Designing a minibinder against a LuxR family regulator

The target was a bacterial transcriptional regulator of the LuxR family, possibly a single domain of the protein, and the binder had 64 residues.

Target sequence: MKLKRRKAQQSQRRQFFTIILCPDPVAEVLLRQVLPSEFFSIKEPPSFDADLFIVEEGLLTPTEQKILRALVELGTLKAVAERLHYHPVTVKRYLRSICRKLKVKTALQATALATRLGLI

Starting binder: SIRLNVKGVDKPLTFDKDMTAEEAKEALRRFEEENAGKEDLPAYIAESHALKAMVRFFELKEAQ

A model of the two together, with the target as the first chain:
Amino acid sequence: MKLKRRKAQQSQRRQFFTIILCPDPVAEVLLRQVLPSEFFSIKEPPSFDADLFIVEEGLLTPTEQKILRALVELGTLKAVAERLHYHPVTVKRYLRSICRKLKVKTALQATALATRLGLI
Amino acid sequence: SIRLNVKGVDKPLTFDKDMTAEEAKEALRRFEEENAGKEDLPAYIAESHALKAMVRFFELKEAQ
Repeated sequence: MKLKRRKAQQSQRRQFFTIILCPDPVAEVLLRQVLPSEFFSIKEPPSFDADLFIVEEGLLTPTEQKILRALVELGTLKAVAERLHYHPVTVKRYLRSICRKLKVKTALQATALATRLGLI
Repeated sequence: SIRLNVKGVDKPLTFDKDMTAEEAKEALRRFEEENAGKEDLPAYIAESHALKAMVRFFELKEAQ
């Protein structure tokens, strides 16, 4: 106990930057309640530098996963649209939805994060 | 299921949404047993707090 009230020369207590990717609003509210603010700082993207990601299964639909995997393979929205036989506007709309779900700003960020989290 | 991806930990923690609070407590106990002696490591601290939060999550869910 002697170290508890000591004057700190630097941060000895470290909050874990936490991003919640959970479409179920009841689960999200409960998760926010059970993460003590002493240890967790719940942040909104665009940072990939989070210490903890809490991700609900089913965040991305099978179609969204297919679009992202195609984007990783082909590199451009136009190529994805041609490969999957979608209008380019349709692919753009899917990518916008995916970015919203992953709380990122760009399709490149979406592919990187989805791969890191094992979503694709 | 709900996945917790902790920085510095290779495998995510996975919890079925229908898991009981008792099963979540067993997961915490197993983690503590498997990692005895590592309590001062940052990855241990993060993972143990995450597990305790998940126990609390399922307790609250069952109380509904």

The site had two parts. The binder's first strand paired with the target's strand edge, along the stretch from Asp51 to Glu57. Its second helix lay across a hydrophobic surface formed by target Phe16, Ala27, Leu30, Leu31, Val34, Phe39 and Phe40. All structures and effects on binding described here were computational predictions, and none was measured. The starting binder served as the first working design.

Trial 1. I2D+R3V. Binder Ile2 grazed target Ile54, Val55 and Glu56, while binder Arg3 hydrogen-bonded to the backbones of target Val55 and Gly118. In a word, predicted binding was worse. Asp2 made no steady contact and Val3 only brushed target Arg14. The binder shifted, bringing its Pro12 onto target Phe53, Val55 and Leu117. Disrupted strand pairing probably explained the loss, though either replacement could have caused it.

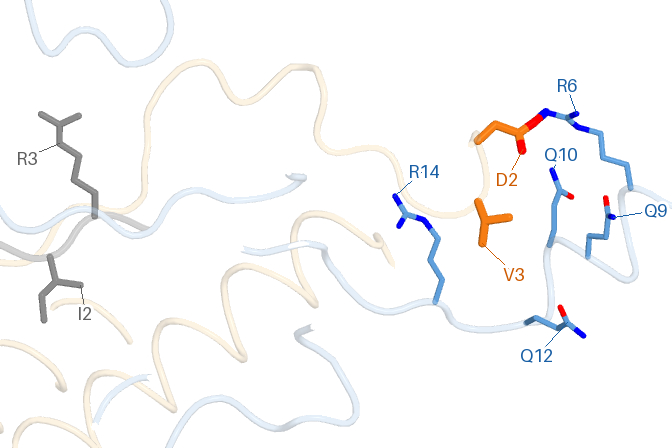
I2D+R3V near target Gln10 and Arg14, with the old binder laid onto the new pose; old side chains are gray, new ones orange and target residues blue. Each close-up shows one of several predicted models, with close polar atoms joined by dashes; the text goes by what most predictions agree on, which may be fewer bonds.

Trial 2. K17R+L60I. Binder Lys17 formed salt bridges with target Asp24 and Glu56, and binder Leu60 rested on target Leu30. Following these replacements, the target was predicted to be bound better, and the variant became the working design. Both new residues kept those partners. Binder Ile45 gained target Phe16, binder Ala53 gained target Leu35, and binder Arg56 hydrogen-bonded to the backbone of target Val34, which binder Phe57 no longer touched. The helix may have settled more favorably.

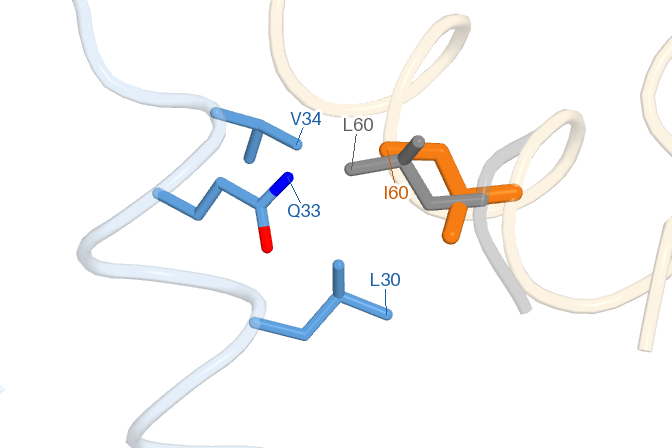
L60I beside target Leu30, Gln33 and Val34.

Trial 3. R3A+L4M. Binder Arg3 paired with target Val55, formed a salt bridge with target Glu57 and hydrogen-bonded to the backbones of target Leu117 and Gly118. Binder Leu4 lay against target Leu52 and Ile54. The pair probably left the modelled binding about as tight, and was not kept. Ala3 retained only the backbone pairing, and Met4 only the Ile54 contact. This suggested that arginine's side-chain bonds were dispensable.

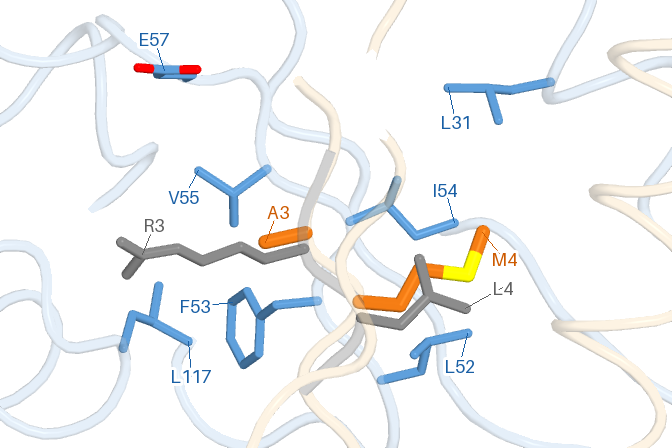
R3A+L4M among target Leu52, Ile54, Val55 and Glu57.

Trial 4. N5Q+R17K. Binder Asn5 paired with the backbone of target Phe53 and touched target Leu117, while binder Arg17 bridged to target Asp24 and Glu56. The computed effect was best summed up as neutral, and the working design stood. Gln5 kept the pairing but lost Leu117, and Lys17 found no steady partner. The salt bridges apparently added little, perhaps because water competes well for exposed charges.

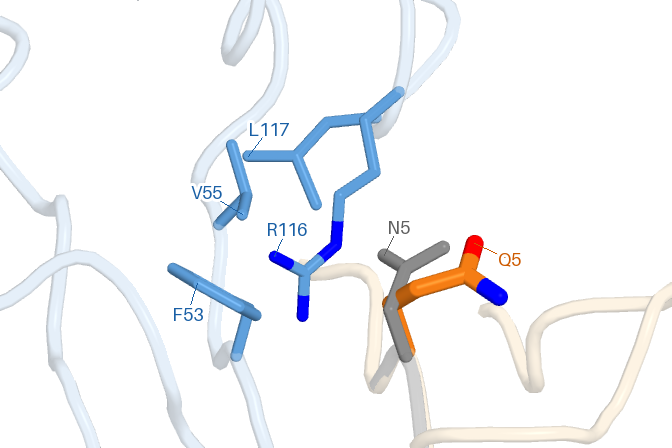
N5Q near target Phe53, Val55 and Leu117.

Trial 5. H49F+A50M. Binder His49 sat against target Phe39 and Phe40, and binder Ala50 lightly touched target Phe40 and Leu52. After this change, the target was expected to be bound far worse than by the working design. No reliable pose emerged, so new contacts could not be read. Methionine may have crowded the interface, or histidine's polar ring may have mattered.

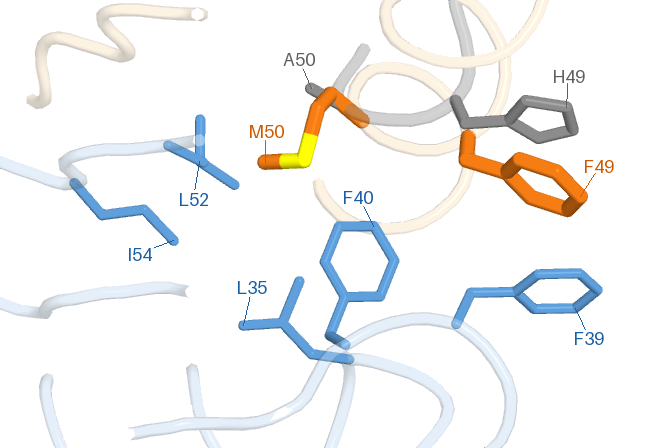
H49F+A50M near target Phe39, Phe40 and Leu52.

Trial 6. R3K+F57I. Binder Arg3 bonded to target Val55, Glu57, Leu117 and Gly118, and binder Phe57 covered target Ala27, Leu30 and Leu31. The pair left the binder with much weaker predicted binding and an uncertain placement. Since alanine had been tolerated at position 3, the likelier cause was F57I, whose shorter, branched side chain might not span the same patch.

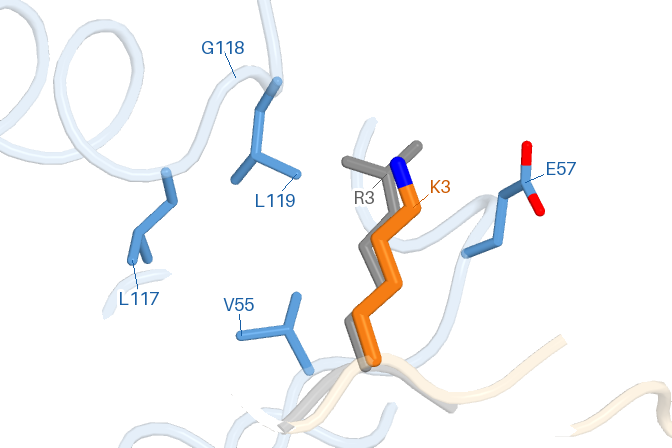
R3K near target Val55, Glu57 and Gly118.

Trial 7. K7N+A53Y. Binder Lys7 formed a salt bridge with target Asp49 and met target Asp51 through packing and a backbone hydrogen bond. Binder Ala53 nestled against target Val34 and Leu35. In short, the prediction was far worse, with no dependable binding geometry. Asparagine removed a charge suited to an acidic loop, and tyrosine may have been too large for alanine's space.

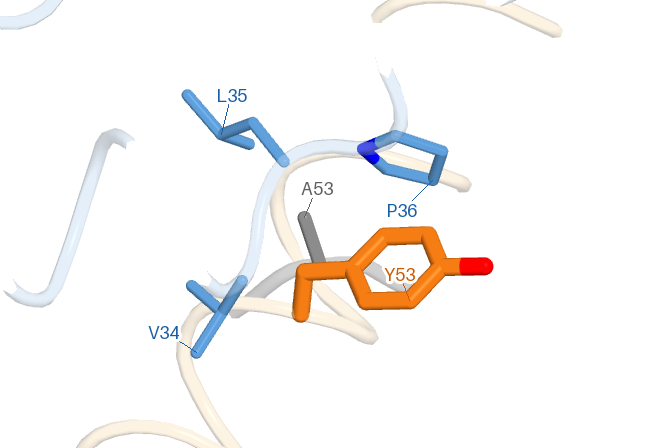
A53Y beside target Val34, Leu35 and Pro36.

Trial 8. A46L+F57H. Binder Ala46 touched target Phe16, and binder Phe57 lay on target Ala27, Leu30 and Leu31. With these replacements, the target was predicted to be held far less well, and the binder could not be placed with confidence. Histidine's smaller, polar ring plausibly suited that hydrophobic patch poorly. Leucine's own effect could not be separated.

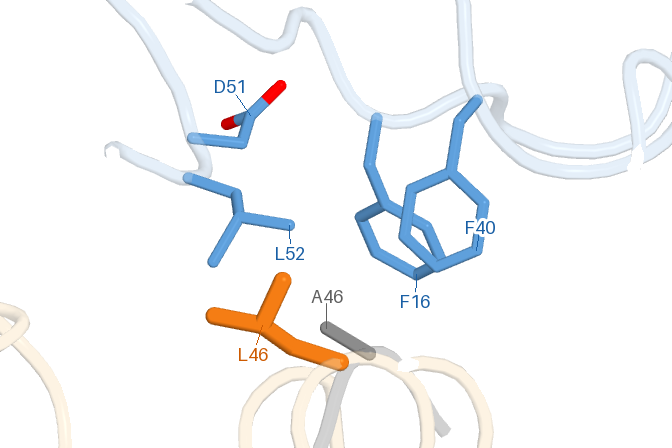
A46L near target Phe16, Phe40 and Leu52, with the variant laid onto the earlier design's pose.

Trial 9. V6K+R56Y. Binder Val6 skimmed target Asp51 and Leu52, while binder Arg56 leaned on target Val34 and hydrogen-bonded to its backbone. The pair left the modelled binding far looser. Tyr56 still touched Val34 but without the hydrogen bond, and Lys6 made no steady contact. The binder moved, losing its backbone bonds to target Val55 and Glu57, and binder Pro12 again met target Phe53, Val55 and Leu117. Lysine may have unsettled the strand, as valine favors that conformation more.

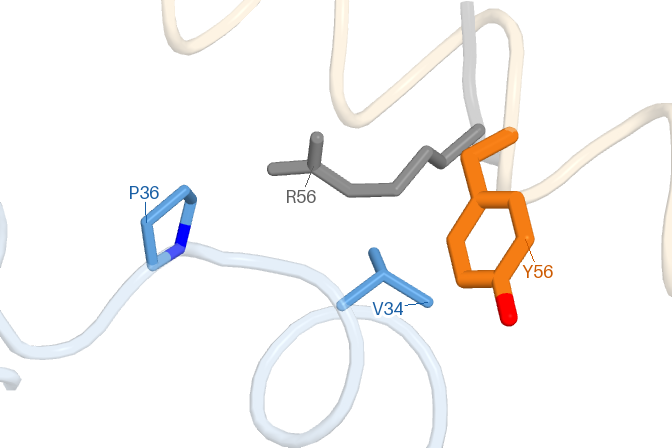
R56Y beside target Val34 and Pro36.

Trial 10. A53S+F57G. Binder Ala53 contacted target Val34 and Leu35, and binder Phe57 contacted target Ala27, Leu30 and Leu31. Put briefly, the computed outcome was far worse, and the pose was unresolved. Glycine removed the aromatic side chain and tends to weaken helices, while serine brought a hydroxyl to a nonpolar surface. Either could have undermined the helix's grip.

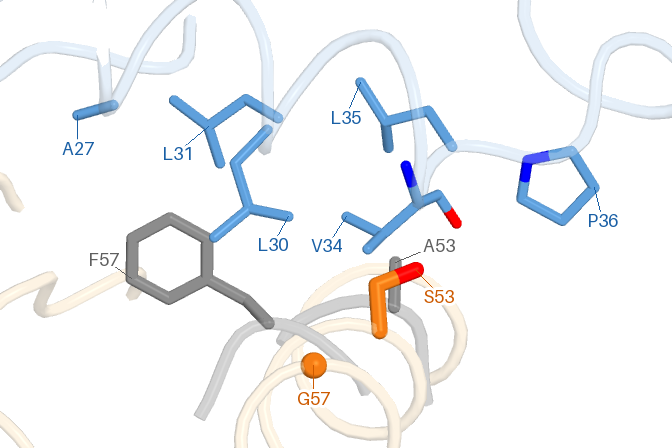
A53S+F57G near target Leu30, Leu31, Val34 and Leu35, with the variant laid onto the earlier design's pose.

Trial 11. R3T+P42E. Binder Arg3 still bonded to target Val55, Glu57, Leu117 and Gly118, whereas binder Pro42 hardly reached target Phe16. Following the change, the target was expected to be bound better, and both replacements entered the working design. Thr3 kept only the Val55 pairing, and Glu42 lay against target Arg14 in a new salt bridge. Binder Arg56 lost its hydrogen bond to target Val34. The added charge pair and threonine's preference for strands could both have helped.

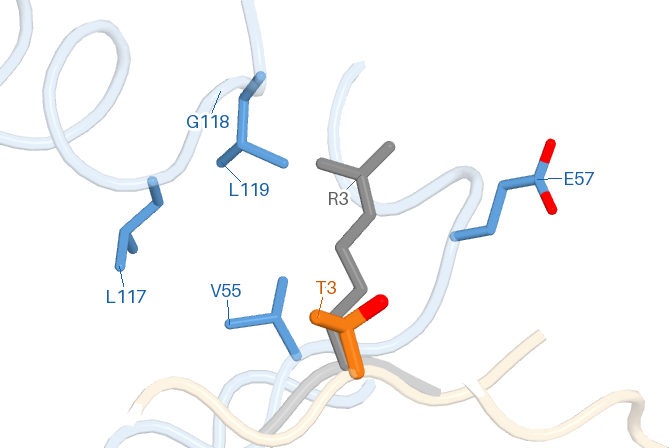
R3T near target Val55, Glu57 and Leu117.

Trial 12. S1A+A53P. Binder Ser1 held target Glu57 through backbone and side-chain hydrogen bonds, and binder Ala53 faced target Val34 and Leu35. These replacements left predicted binding much weaker, without a trustworthy pose. Proline lacks the backbone NH that a helix needs and probably distorted this one, although losing serine's hydroxyl may also have contributed.

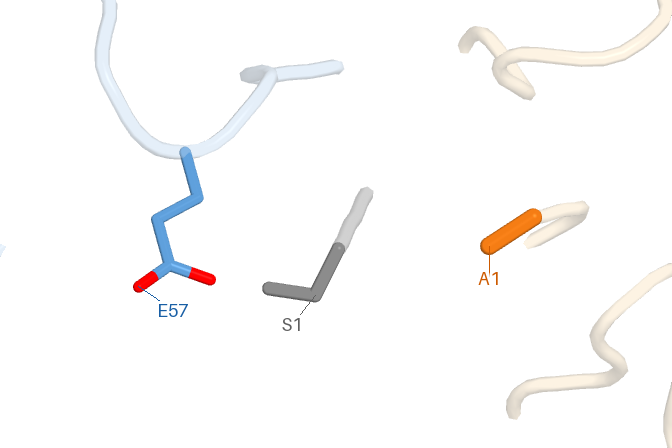
S1A beside target Glu57, with the variant laid onto the earlier design's pose.

Trial 13. H49L+A53P. Binder His49 met target Phe39 and Phe40, and binder Ala53 met target Val34 and Leu35. The prediction, in brief, was far worse, and no convincing complex formed. The proline shared with the previous trial was the natural suspect, so the result said little about leucine at position 49.

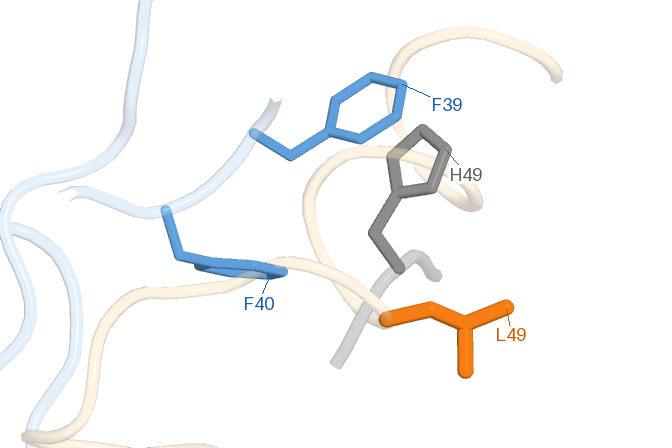
H49L beside target Phe39 and Phe40, with the variant laid onto the earlier design's pose.

Trial 14. M54D+R56M. Binder Met54 made glancing contact with target Leu31, and binder Arg56 rested on target Val34. After these replacements, the target was predicted to be bound far more weakly, with the binder's position in doubt. Aspartate favors helices poorly and would be costly to bury near leucine. Methionine also gave up arginine's charge and its capacity to donate hydrogen bonds.

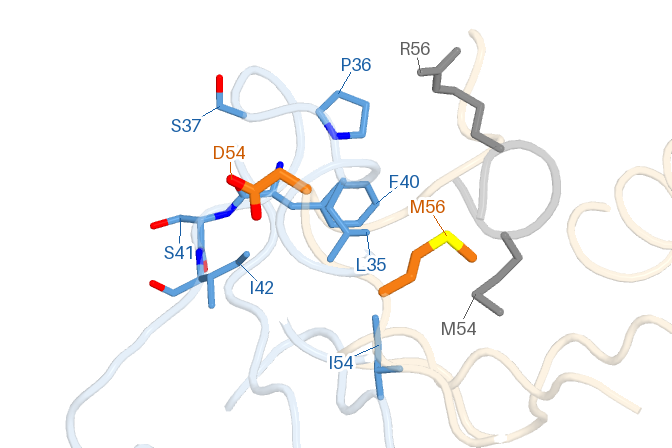
M54D+R56M near target Leu35, Pro36 and Phe40, with the variant laid onto the earlier design's pose.

Trial 15. M54F+F57V. Binder Met54 brushed target Leu31, while binder Phe57 spanned target Ala27, Leu30 and Leu31. The pair left the computed binding far less tight and gave no credible pose. Valine was probably too small for the patch, and a phenylalanine placed one turn earlier evidently did not compensate.

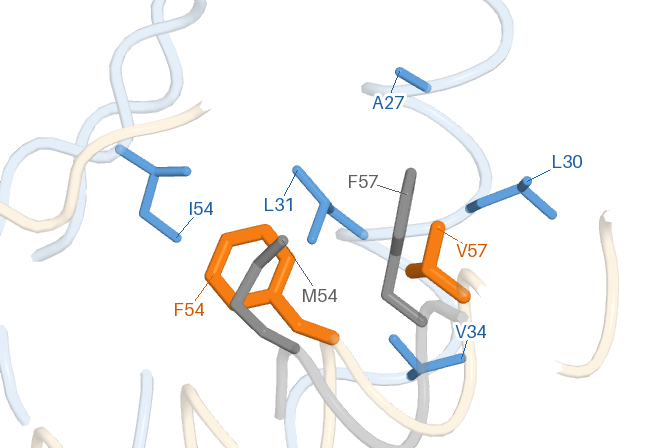
M54F+F57V near target Ala27, Leu30 and Leu31.

Trial 16. K7Y+E42I. Binder Lys7 engaged target Asp49 and Asp51, and binder Glu42 paired with target Arg14. Summed up, the predicted effect was far worse. The pose shifted, Tyr7 only grazed target Phe16 and Asp51, and Ile42 lay against target Arg6, Gln10 and Phe16. Binder Asn5 also lost target Leu117. The new packing apparently could not replace the salt bridges and the backbone bond to Asp51.

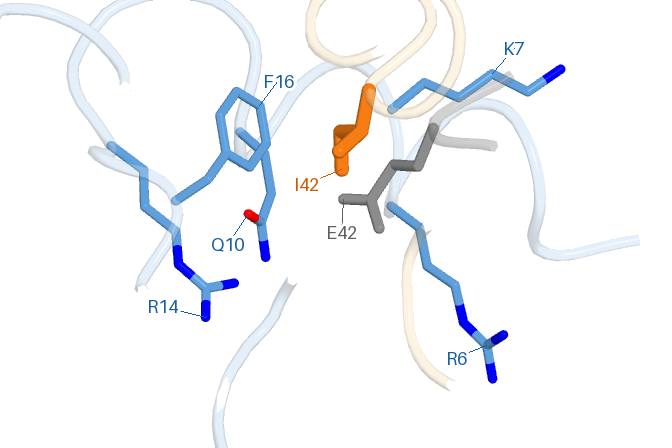
E42I among target Arg6, Gln10, Arg14 and Phe16.

Trial 17. N5H+A46I. Binder Asn5 paired with the backbone of target Phe53 and touched both that residue and target Leu117. Binder Ala46 contacted target Phe16. Following these replacements, the target was predicted to be bound better, and the variant became the working design. His5 kept the pairing and lay against target Val55 and Leu117, while Ile46 stayed on Phe16. Binder Arg56 regained its hydrogen bond to target Val34. Binder Glu42 kept its salt bridge to target Arg14 but packed less against it and approached the like charge of target Asp51. Fuller coverage of nonpolar surface by either new side chain may have explained the gain.

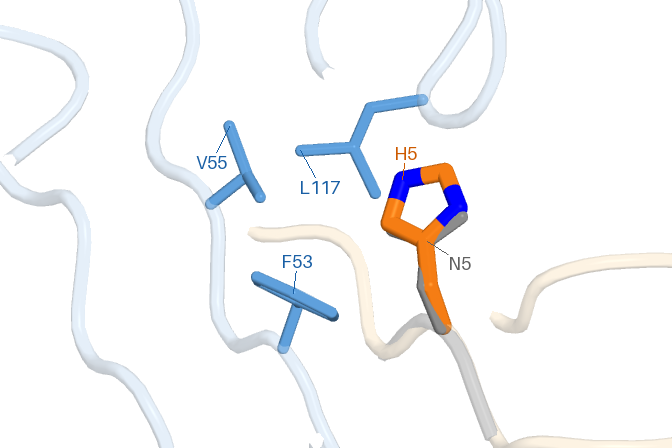
N5H near target Phe53, Val55 and Leu117.

The best design carried R3T+N5H+K17R+P42E+A46I+L60I. It was predicted to bind far better than the starting binder, and its interface was modelled with confidence.

Final binder: SITLHVKGVDKPLTFDRDMTAEEAKEALRRFEEENAGKEDLEAYIIESHALKAMVRFFEIKEAQ

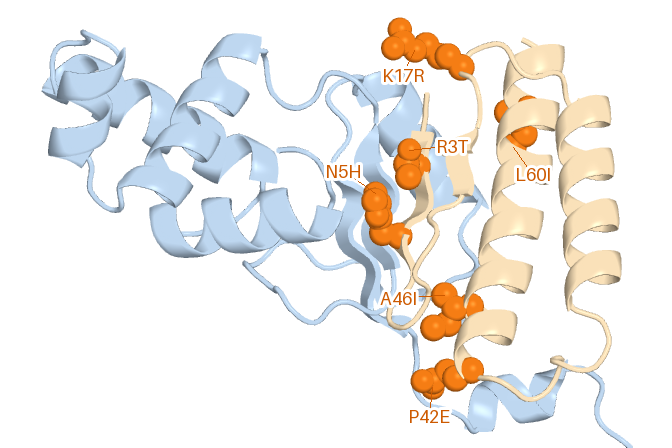
The final complex, with the target pale blue, the binder pale orange and the side chains that differ from the start as orange spheres.

The predictions favored an intact strand pairing, with binder positions 1, 3, 5 and 7 bonded to the backbones of target Glu57, Val55, Phe53 and Asp51. A small side chain sufficed at position 3, leucine or methionine at 4 covered target Ile54, and histidine at 5 reached target Val55 and Leu117. The favored charges were binder Lys7 facing target Asp49 and binder Glu42 facing target Arg14. Binder Arg17 made no steady contact in the final complex.

Along the helix, the predictions favored closely fitted packing: binder Ile45 and Ile46 on target Phe16, binder His49 on target Phe39 and Phe40, and binder Arg56 and Ile60 on target Val34 and Leu30, respectively. The clearest preferences were for a small alanine at binder position 53, against target Val34 and Leu35, and a large hydrophobic ring at 57, across target Ala27, Leu30 and Leu31. Every variant that replaced either was predicted to bind far worse.

The predictions argued against proline within the helix, bulk or polarity at 53, a smaller or polar residue at 57, and charges at strand positions 2 and 6. Because every trial changed two residues, each of these preferences remained an inference from pairs.